# Mutating a minibinder against a Dermacoccus TOBE domain-containing protein

The target is a TOBE domain-containing protein from Dermacoccus.

Target sequence: MAGHSGFIGSPAMNLFEVPIKDGKVLLGTSSIPMPTSANPKANRVTLGIRPEDLAPADEGLKVDVVMVEELGADAYVYGKTQADGEEYQVMARVDGRRPPKKGDTIFFAPKTDHIHLFDVETGERVND

Starting binder: QRPPAERRALAAAFAEIVRGSKSPNEGLDAFFDYLERHGLSPAEAREFWNVMNEILREKRRRRR

A model of the two together, with the target as the first chain:
Amino acid sequence: MAGHSGFIGSPAMNLFEVPIKDGKVLLGTSSIPMPTSANPKANRVTLGIRPEDLAPADEGLKVDVVMVEELGADAYVYGKTQADGEEYQVMARVDGRRPPKKGDTIFFAPKTDHIHLFDVETGERVND
Amino acid sequence: QRPPAERRALAAAFAEIVRGSKSPNEGLDAFFDYLERHGLSPAEAREFWNVMNEILREKRRRRR
Repeated sequence: MAGHSGFIGSPAMNLFEVPIKDGKVLLGTSSIPMPTSANPKANRVTLGIRPEDLAPADEGLKVDVVMVEELGADAYVYGKTQADGEEYQVMARVDGRRPPKKGDTIFFAPKTDHIHLFDVETGERVND
Repeated sequence: QRPPAERRALAAAFAEIVRGSKSPNEGLDAFFDYLERHGLSPAEAREFWNVMNEILREKRRRRR
């Protein structure tokens, strides 16, 4: 899959199969504008977001935190979320100064210029 | 640090449990069980989390 290595030990990417509506990719309660380079063939897409490209926010993707791994300057947040009626497990890398805690419910906003879009059927990348 | 062959065997056993799970929460329970029982390092935990998610993604796709 373009933009994501299949090798063991490579950085993970969060992958969601989600609808497209009115030029936006719908991820849970958030709407992500389609990059102008995107050319999807259908009204659904596989949306990829790297852990470091999910930022804590006041709204967006609602995540129930199940574990936090503190690594010093960074922390990995592991959580559960809902998208298009399906449950997903998600990982985000955040600033380690004031990380969330197990049991928290927090929101993440994707960095909209760092999203990855793939064709649901073929897995081919559909954005630059 | 565990030997790579042992890590691969643990990952394979974990993957089979997740494949047999009846819900994403059962997969998540297996993840925490392995984390605790086998003392997964941070790198191993990230690897197993990714293995779990790939399997759960495949299971969602097969239901369609």

All structures and binding effects described here are computed predictions rather than measurements.

## The end of helix 3 and the starts of helices 2 and 3

The first mutation, R60K, changes binder Arg60, which lies late in helix 3 against target Glu86 and Tyr88. In the starting design, it seems unfavorable to predicted binding. The variant has no reliable placement on the target. Lysine keeps the positive charge, so arginine's longer reach or flat guanidinium group may be what matters.

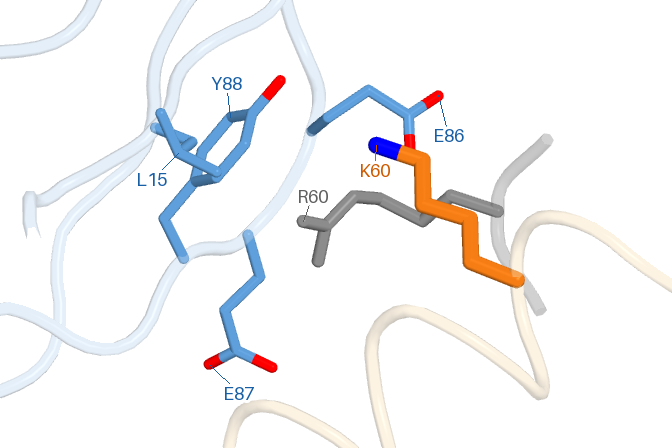
R60K near target Leu15, Glu86, Glu87 and Tyr88, with the old side chain gray, the new one orange and target residues blue. The close-ups each come from a single predicted structure, whose polar contacts are dashed; only those that persist from model to model count as bonds in the text.

R60Q puts a neutral amide in place of the same arginine beside target Glu86 and Tyr88. The model reports greatly impaired binding relative to the parent. Gln60 cannot be located with confidence, but a larger penalty than lysine's suggests that charge counts near the target's glutamates.

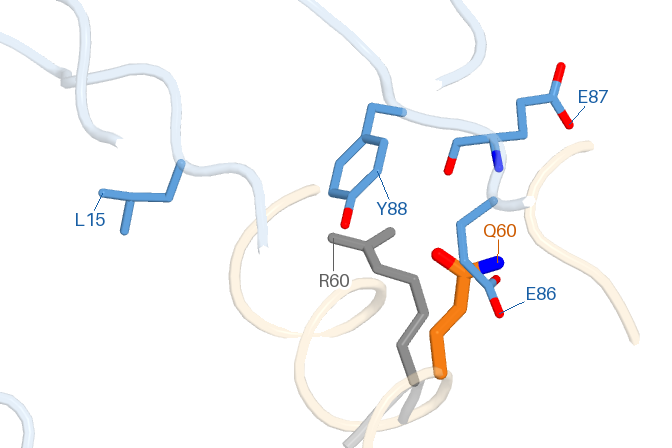
R60Q laid onto the parent's pose, beside target Leu15, Glu86, Glu87 and Tyr88.

P24T alters binder Pro24 in helix 2, which only grazes target Glu87 and Gln89. The variant underperforms the parent in the prediction. Its bound arrangement is uncertain, and such faint original contacts explain little. Proline may help by restraining the backbone where the helix begins.

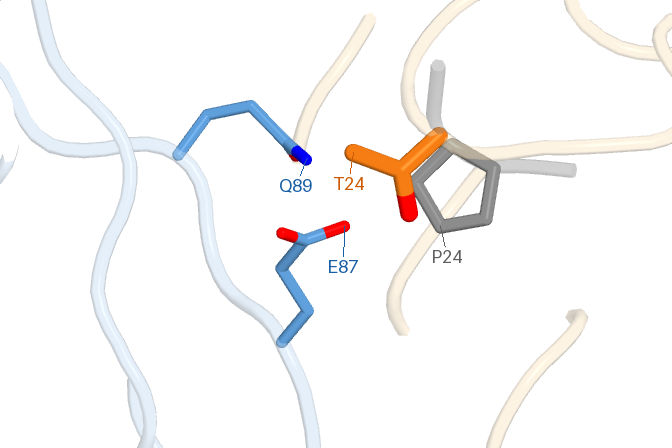
P24T with target Glu87 and Gln89.

P42E replaces binder Pro42, which rests against target Glu69 and Leu71 early in helix 3. Swapping in glutamate is expected to leave a weaker binder. No dependable complex emerges. Repulsion from target Glu69 is one plausible cause, and loss of the proline ring beside target Leu71 is another.

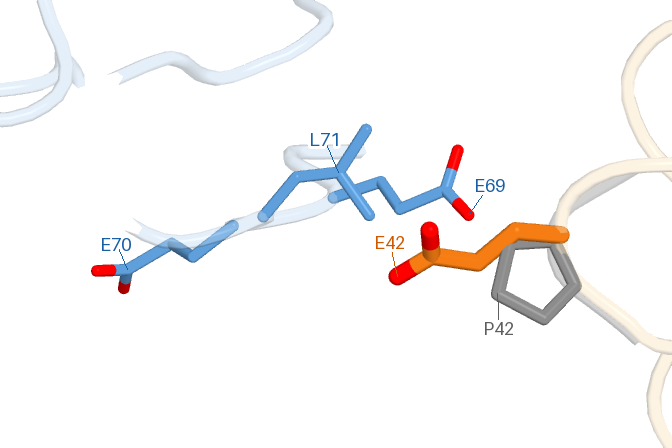
P42E laid onto the parent's pose, near target Glu69, Glu70 and Leu71.

R60N exchanges the binder arginine lying against target Glu86 and Tyr88 for a short amide. It appears strongly unfavorable to modelled binding. The new contacts are unresolved, but asparagine has neither charge nor reach, consistent with the other mutations here.

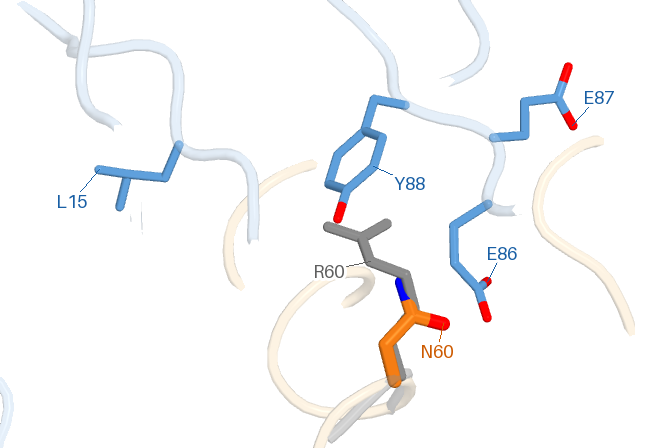
R60N laid onto the parent's pose, with target Leu15, Glu86, Glu87 and Tyr88.

P24Y brings an aromatic ring to where binder Pro24 brushes target Glu87 and Gln89. The computed result is impaired binding. The model settles on no trustworthy pose. Since threonine and tyrosine both fall short, proline's backbone geometry may matter more than side-chain size.

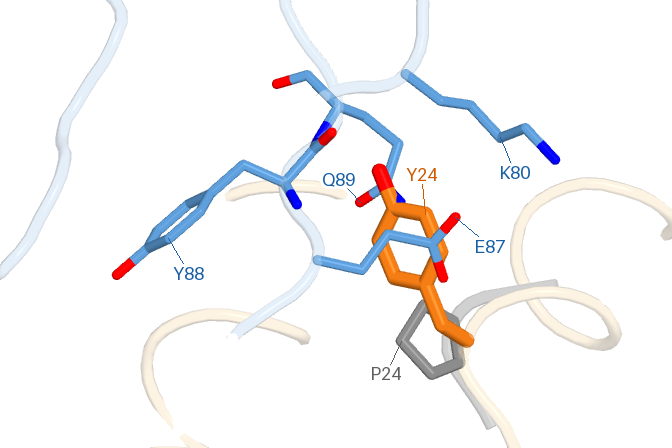
P24Y laid onto the parent's pose, near target Lys80, Glu87, Tyr88 and Gln89.

## The central faces of helices 2 and 3

W49F shrinks binder Trp49, which sits in helix 3 against target strand residues Tyr78, Gln89, Val90 and Met91. The binder bearing it is predicted to underperform the parent. Its position on the target is uncertain. A single ring probably covers this broad, largely nonpolar patch less well than an indole, and it cannot donate a hydrogen bond.

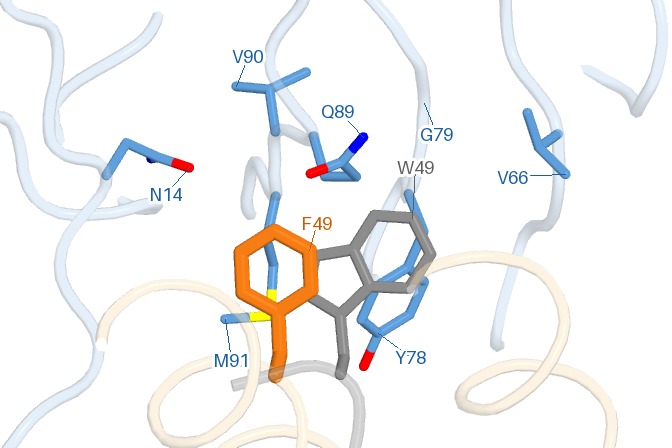
W49F among target Asn14, Tyr78, Gln89, Val90 and Met91.

A45R lengthens binder Ala45, a helix 3 residue with no consistent target contact. The swap is expected to make a stronger binder. Arg45 forms a salt bridge with target Glu69, and elsewhere binder Arg7 meets target Ile8. The likely benefit is a charge pair that alanine cannot make. This variant becomes the parent.

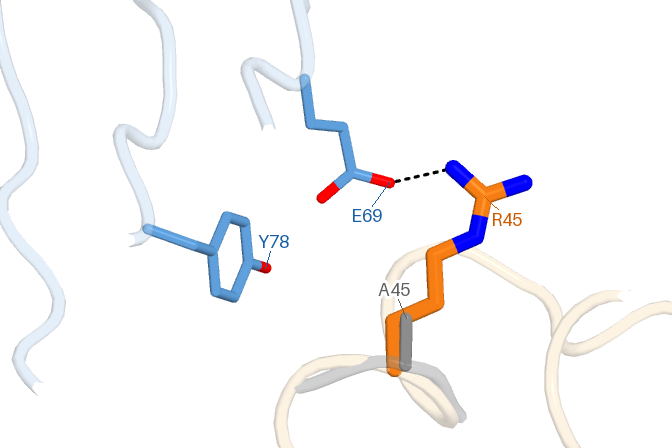
A45R with target Glu69 and Tyr78.

F32W enlarges binder Phe32, which touches target Val66 and Met67 from helix 2. Placed in the A45R parent, it seems unfavorable to predicted binding. Trp32 keeps both neighbors, while binder Arg7 loses target Ile8. The local contacts offer no clear explanation, though the extra bulk finds no new partner.

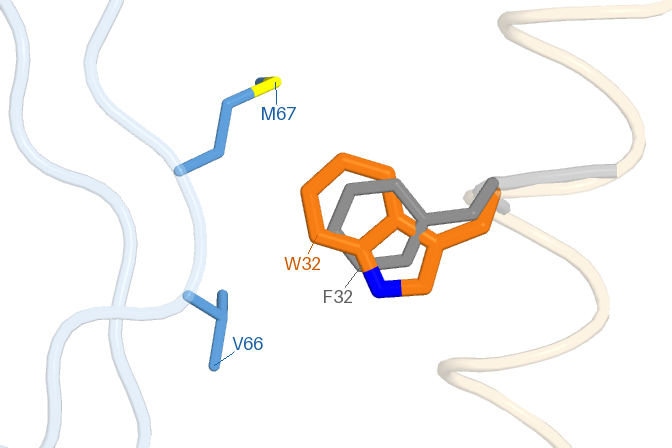
F32W beside target Val66 and Met67.

W49Y substitutes a phenol for the binder indole covering target Tyr78, Gln89, Val90 and Met91. The model returns impaired binding. Tyr49 hydrogen-bonds to target Asn14 and the backbone of target Met91, but no longer touches target Val90. Among other changes, binder Asn53 moves its hydrogen bond from the target backbone at Gln89 to that at Met13. Together with W49F, this suggests that the indole's breadth is worth more than the added polar contacts.

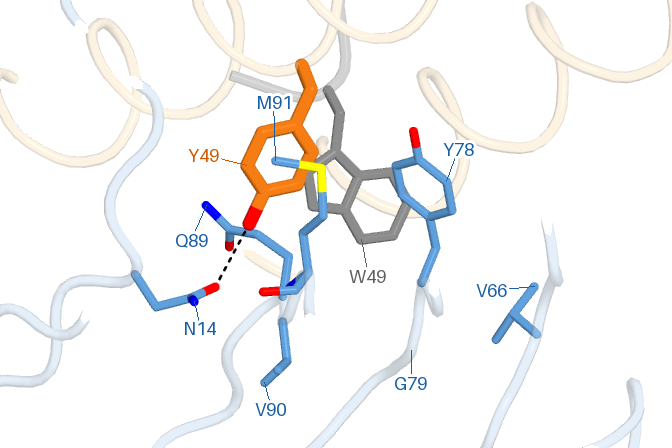
W49Y among target Asn14, Tyr78, Gln89, Val90 and Met91.

R46A trims binder Arg46 in helix 3, which forms a salt bridge with target Glu69 and leans on target Tyr76 and Met91. The variant outperforms the parent in the prediction. The binder shifts, and Ala46 settles against target loop residues Pro11 and Ala12. Binder Phe31 and Phe32 now reach target Tyr78, and binder Asn25 hydrogen-bonds to target Lys80. In exchange, binder Leu28, Leu35 and Met52 lose contact with target Lys80, Met67 and Gln89, respectively.

With binder Arg45 already able to pair with target Glu69, the neighboring arginine may be dispensable, and a methyl group probably lets the helix approach the loop. The parent now carries A45R and R46A.

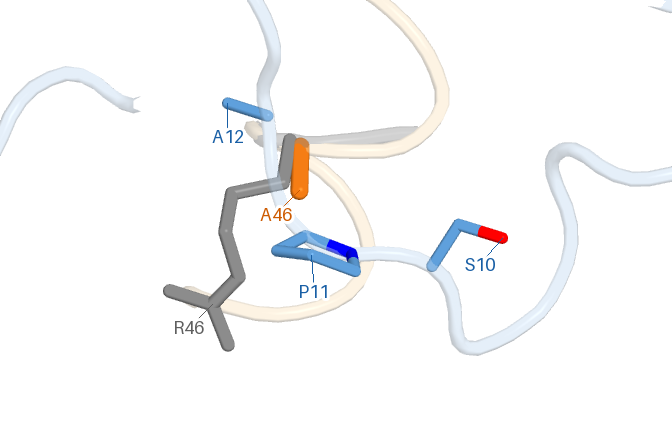
R46A with the old binder laid onto the new pose, near target Ser10, Pro11 and Ala12.

A46T adds a branched, polar side chain where binder Ala46 meets target Pro11 and Ala12. Swapping it in is predicted to leave a much weaker binder. Thr46 retains only target Pro11. Binder Arg45 loses target Met91, and the hydrogen bonds from binder Trp49 to the target Met13 backbone and from binder Asn25 to target Lys80 disappear. Even modest bulk here may pry the helix away from the loop.

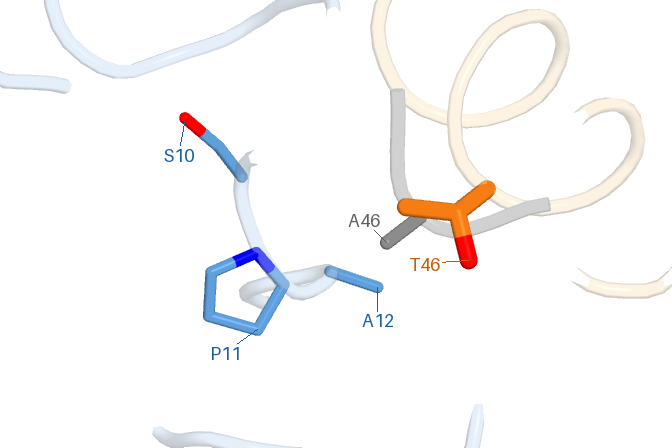
A46T beside target Ser10, Pro11 and Ala12.

## Helix 2 along the target's strands

F32W is now made in the A45R/R46A parent, where binder Phe32 contacts target Val66, Met67 and Tyr78. It appears highly unfavorable to computed binding. Trp32 keeps target Met67 and Tyr78 but trades Val66 for Glu69, and binder Asn25 loses its hydrogen bond to target Lys80. The larger ring may fit poorly, ending up beside a charged residue instead of a nonpolar one.

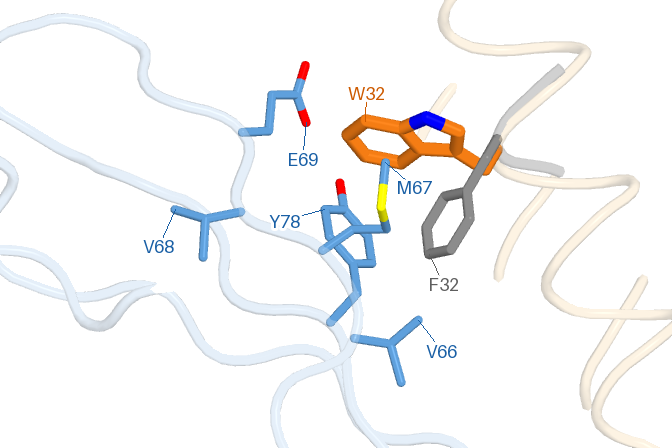
F32W with target Val66, Met67, Val68, Glu69 and Tyr78.

P24R replaces binder Pro24, which in this parent only skims target Gln89. The modelled outcome is impaired binding. Arg24 hydrogen-bonds to the backbone of target Glu87 and lies against target Tyr88. Binder Met52 and Asn53 gain contacts with target Gln89, while binder Arg61 loses its hydrogen bond to the target Val120 backbone. As with threonine and tyrosine, losing proline's rigidity may be the cost, here outweighing the new contacts.

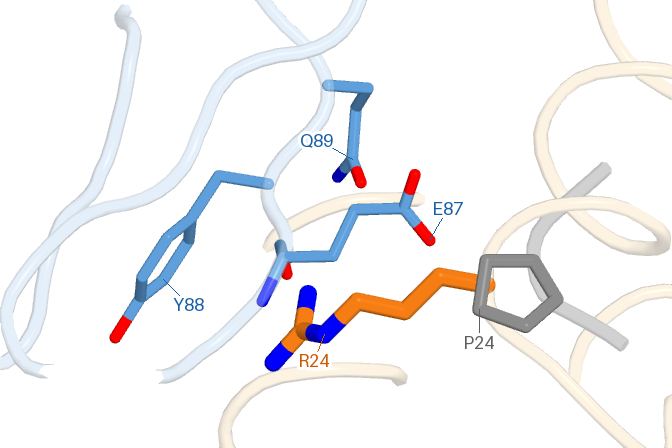
P24R near target Glu87, Tyr88 and Gln89.

F32Y adds a hydroxyl to the binder ring that touches target Val66, Met67 and Tyr78. This variant is predicted to fall far short of the parent. Tyr32 keeps the same neighbors, while the distant salt bridge between binder Arg64 and target Glu17 is lost. The contacts do not readily explain so large a drop; the hydroxyl may be crowded or buried without a partner.

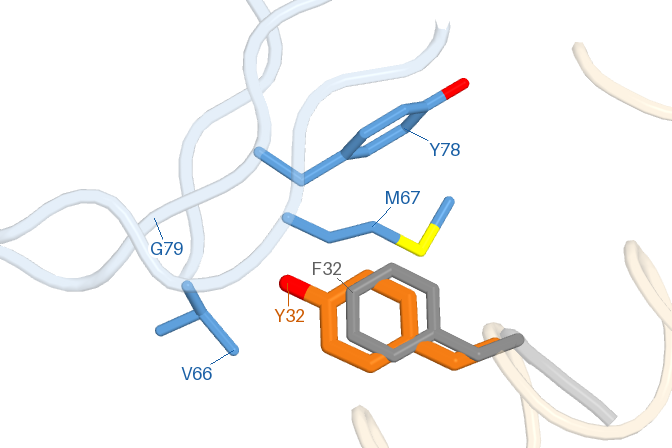
F32Y among target Val66, Met67, Tyr78 and Gly79.

F32L puts a smaller, aliphatic side chain in place of binder Phe32, against target Val66, Met67 and Tyr78. The swap is expected to give a stronger binder. Leu32 touches target Met67 and Tyr78, and binder Arg45 gains a hydrogen bond to that tyrosine, although the one between binder Asn25 and target Lys80 goes. A compact nonpolar group probably suits this space, in keeping with the tryptophan and tyrosine results. F32L is carried forward.

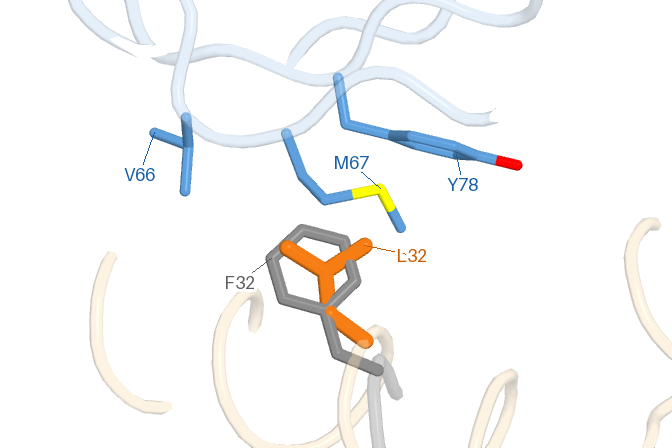
F32L with target Val66, Met67 and Tyr78.

## The whole interface

The best design combines F32L, A45R and R46A. It is predicted to be a far better binder than the starting design, and its interface is modelled with confidence.

Final binder: QRPPAERRALAAAFAEIVRGSKSPNEGLDAFLDYLERHGLSPAERAEFWNVMNEILREKRRRRR

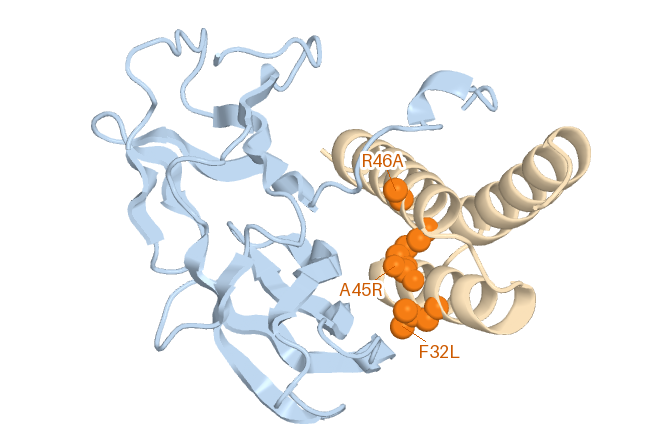
The final complex, with the target pale blue, the binder pale orange and side chains that differ from the start as orange spheres.

At the center of the interface, the predictions favor tryptophan at binder position 49, covering target Ala12, Tyr78 and Gln89 through Met91 and hydrogen-bonding to the Met13 backbone. They favor arginine at binder position 45, paired with target Glu69, and at position 60, against target Glu86 and Tyr88. With Arg45 present, alanine is preferred at binder position 46 beside the target's Pro11 loop, and in that background leucine is preferred at position 32.

Other modelled contacts are untested by mutation. Binder Asn50 and Asn53 hydrogen-bond to the target's loop backbone, the middle of helix 3 meets target Phe7, and binder Arg61, Arg63 and Arg64 pair with target Glu121, Glu86 and Glu17, respectively.

On the binder, the predictions argue against smaller rings at 49, lysine or amides at 60, added bulk at 46, tryptophan or tyrosine at 32, glutamate at 42 and replacing Pro24. Overall, they favor side chains sized to fit and positive charge near the target's glutamates over simply adding contacts.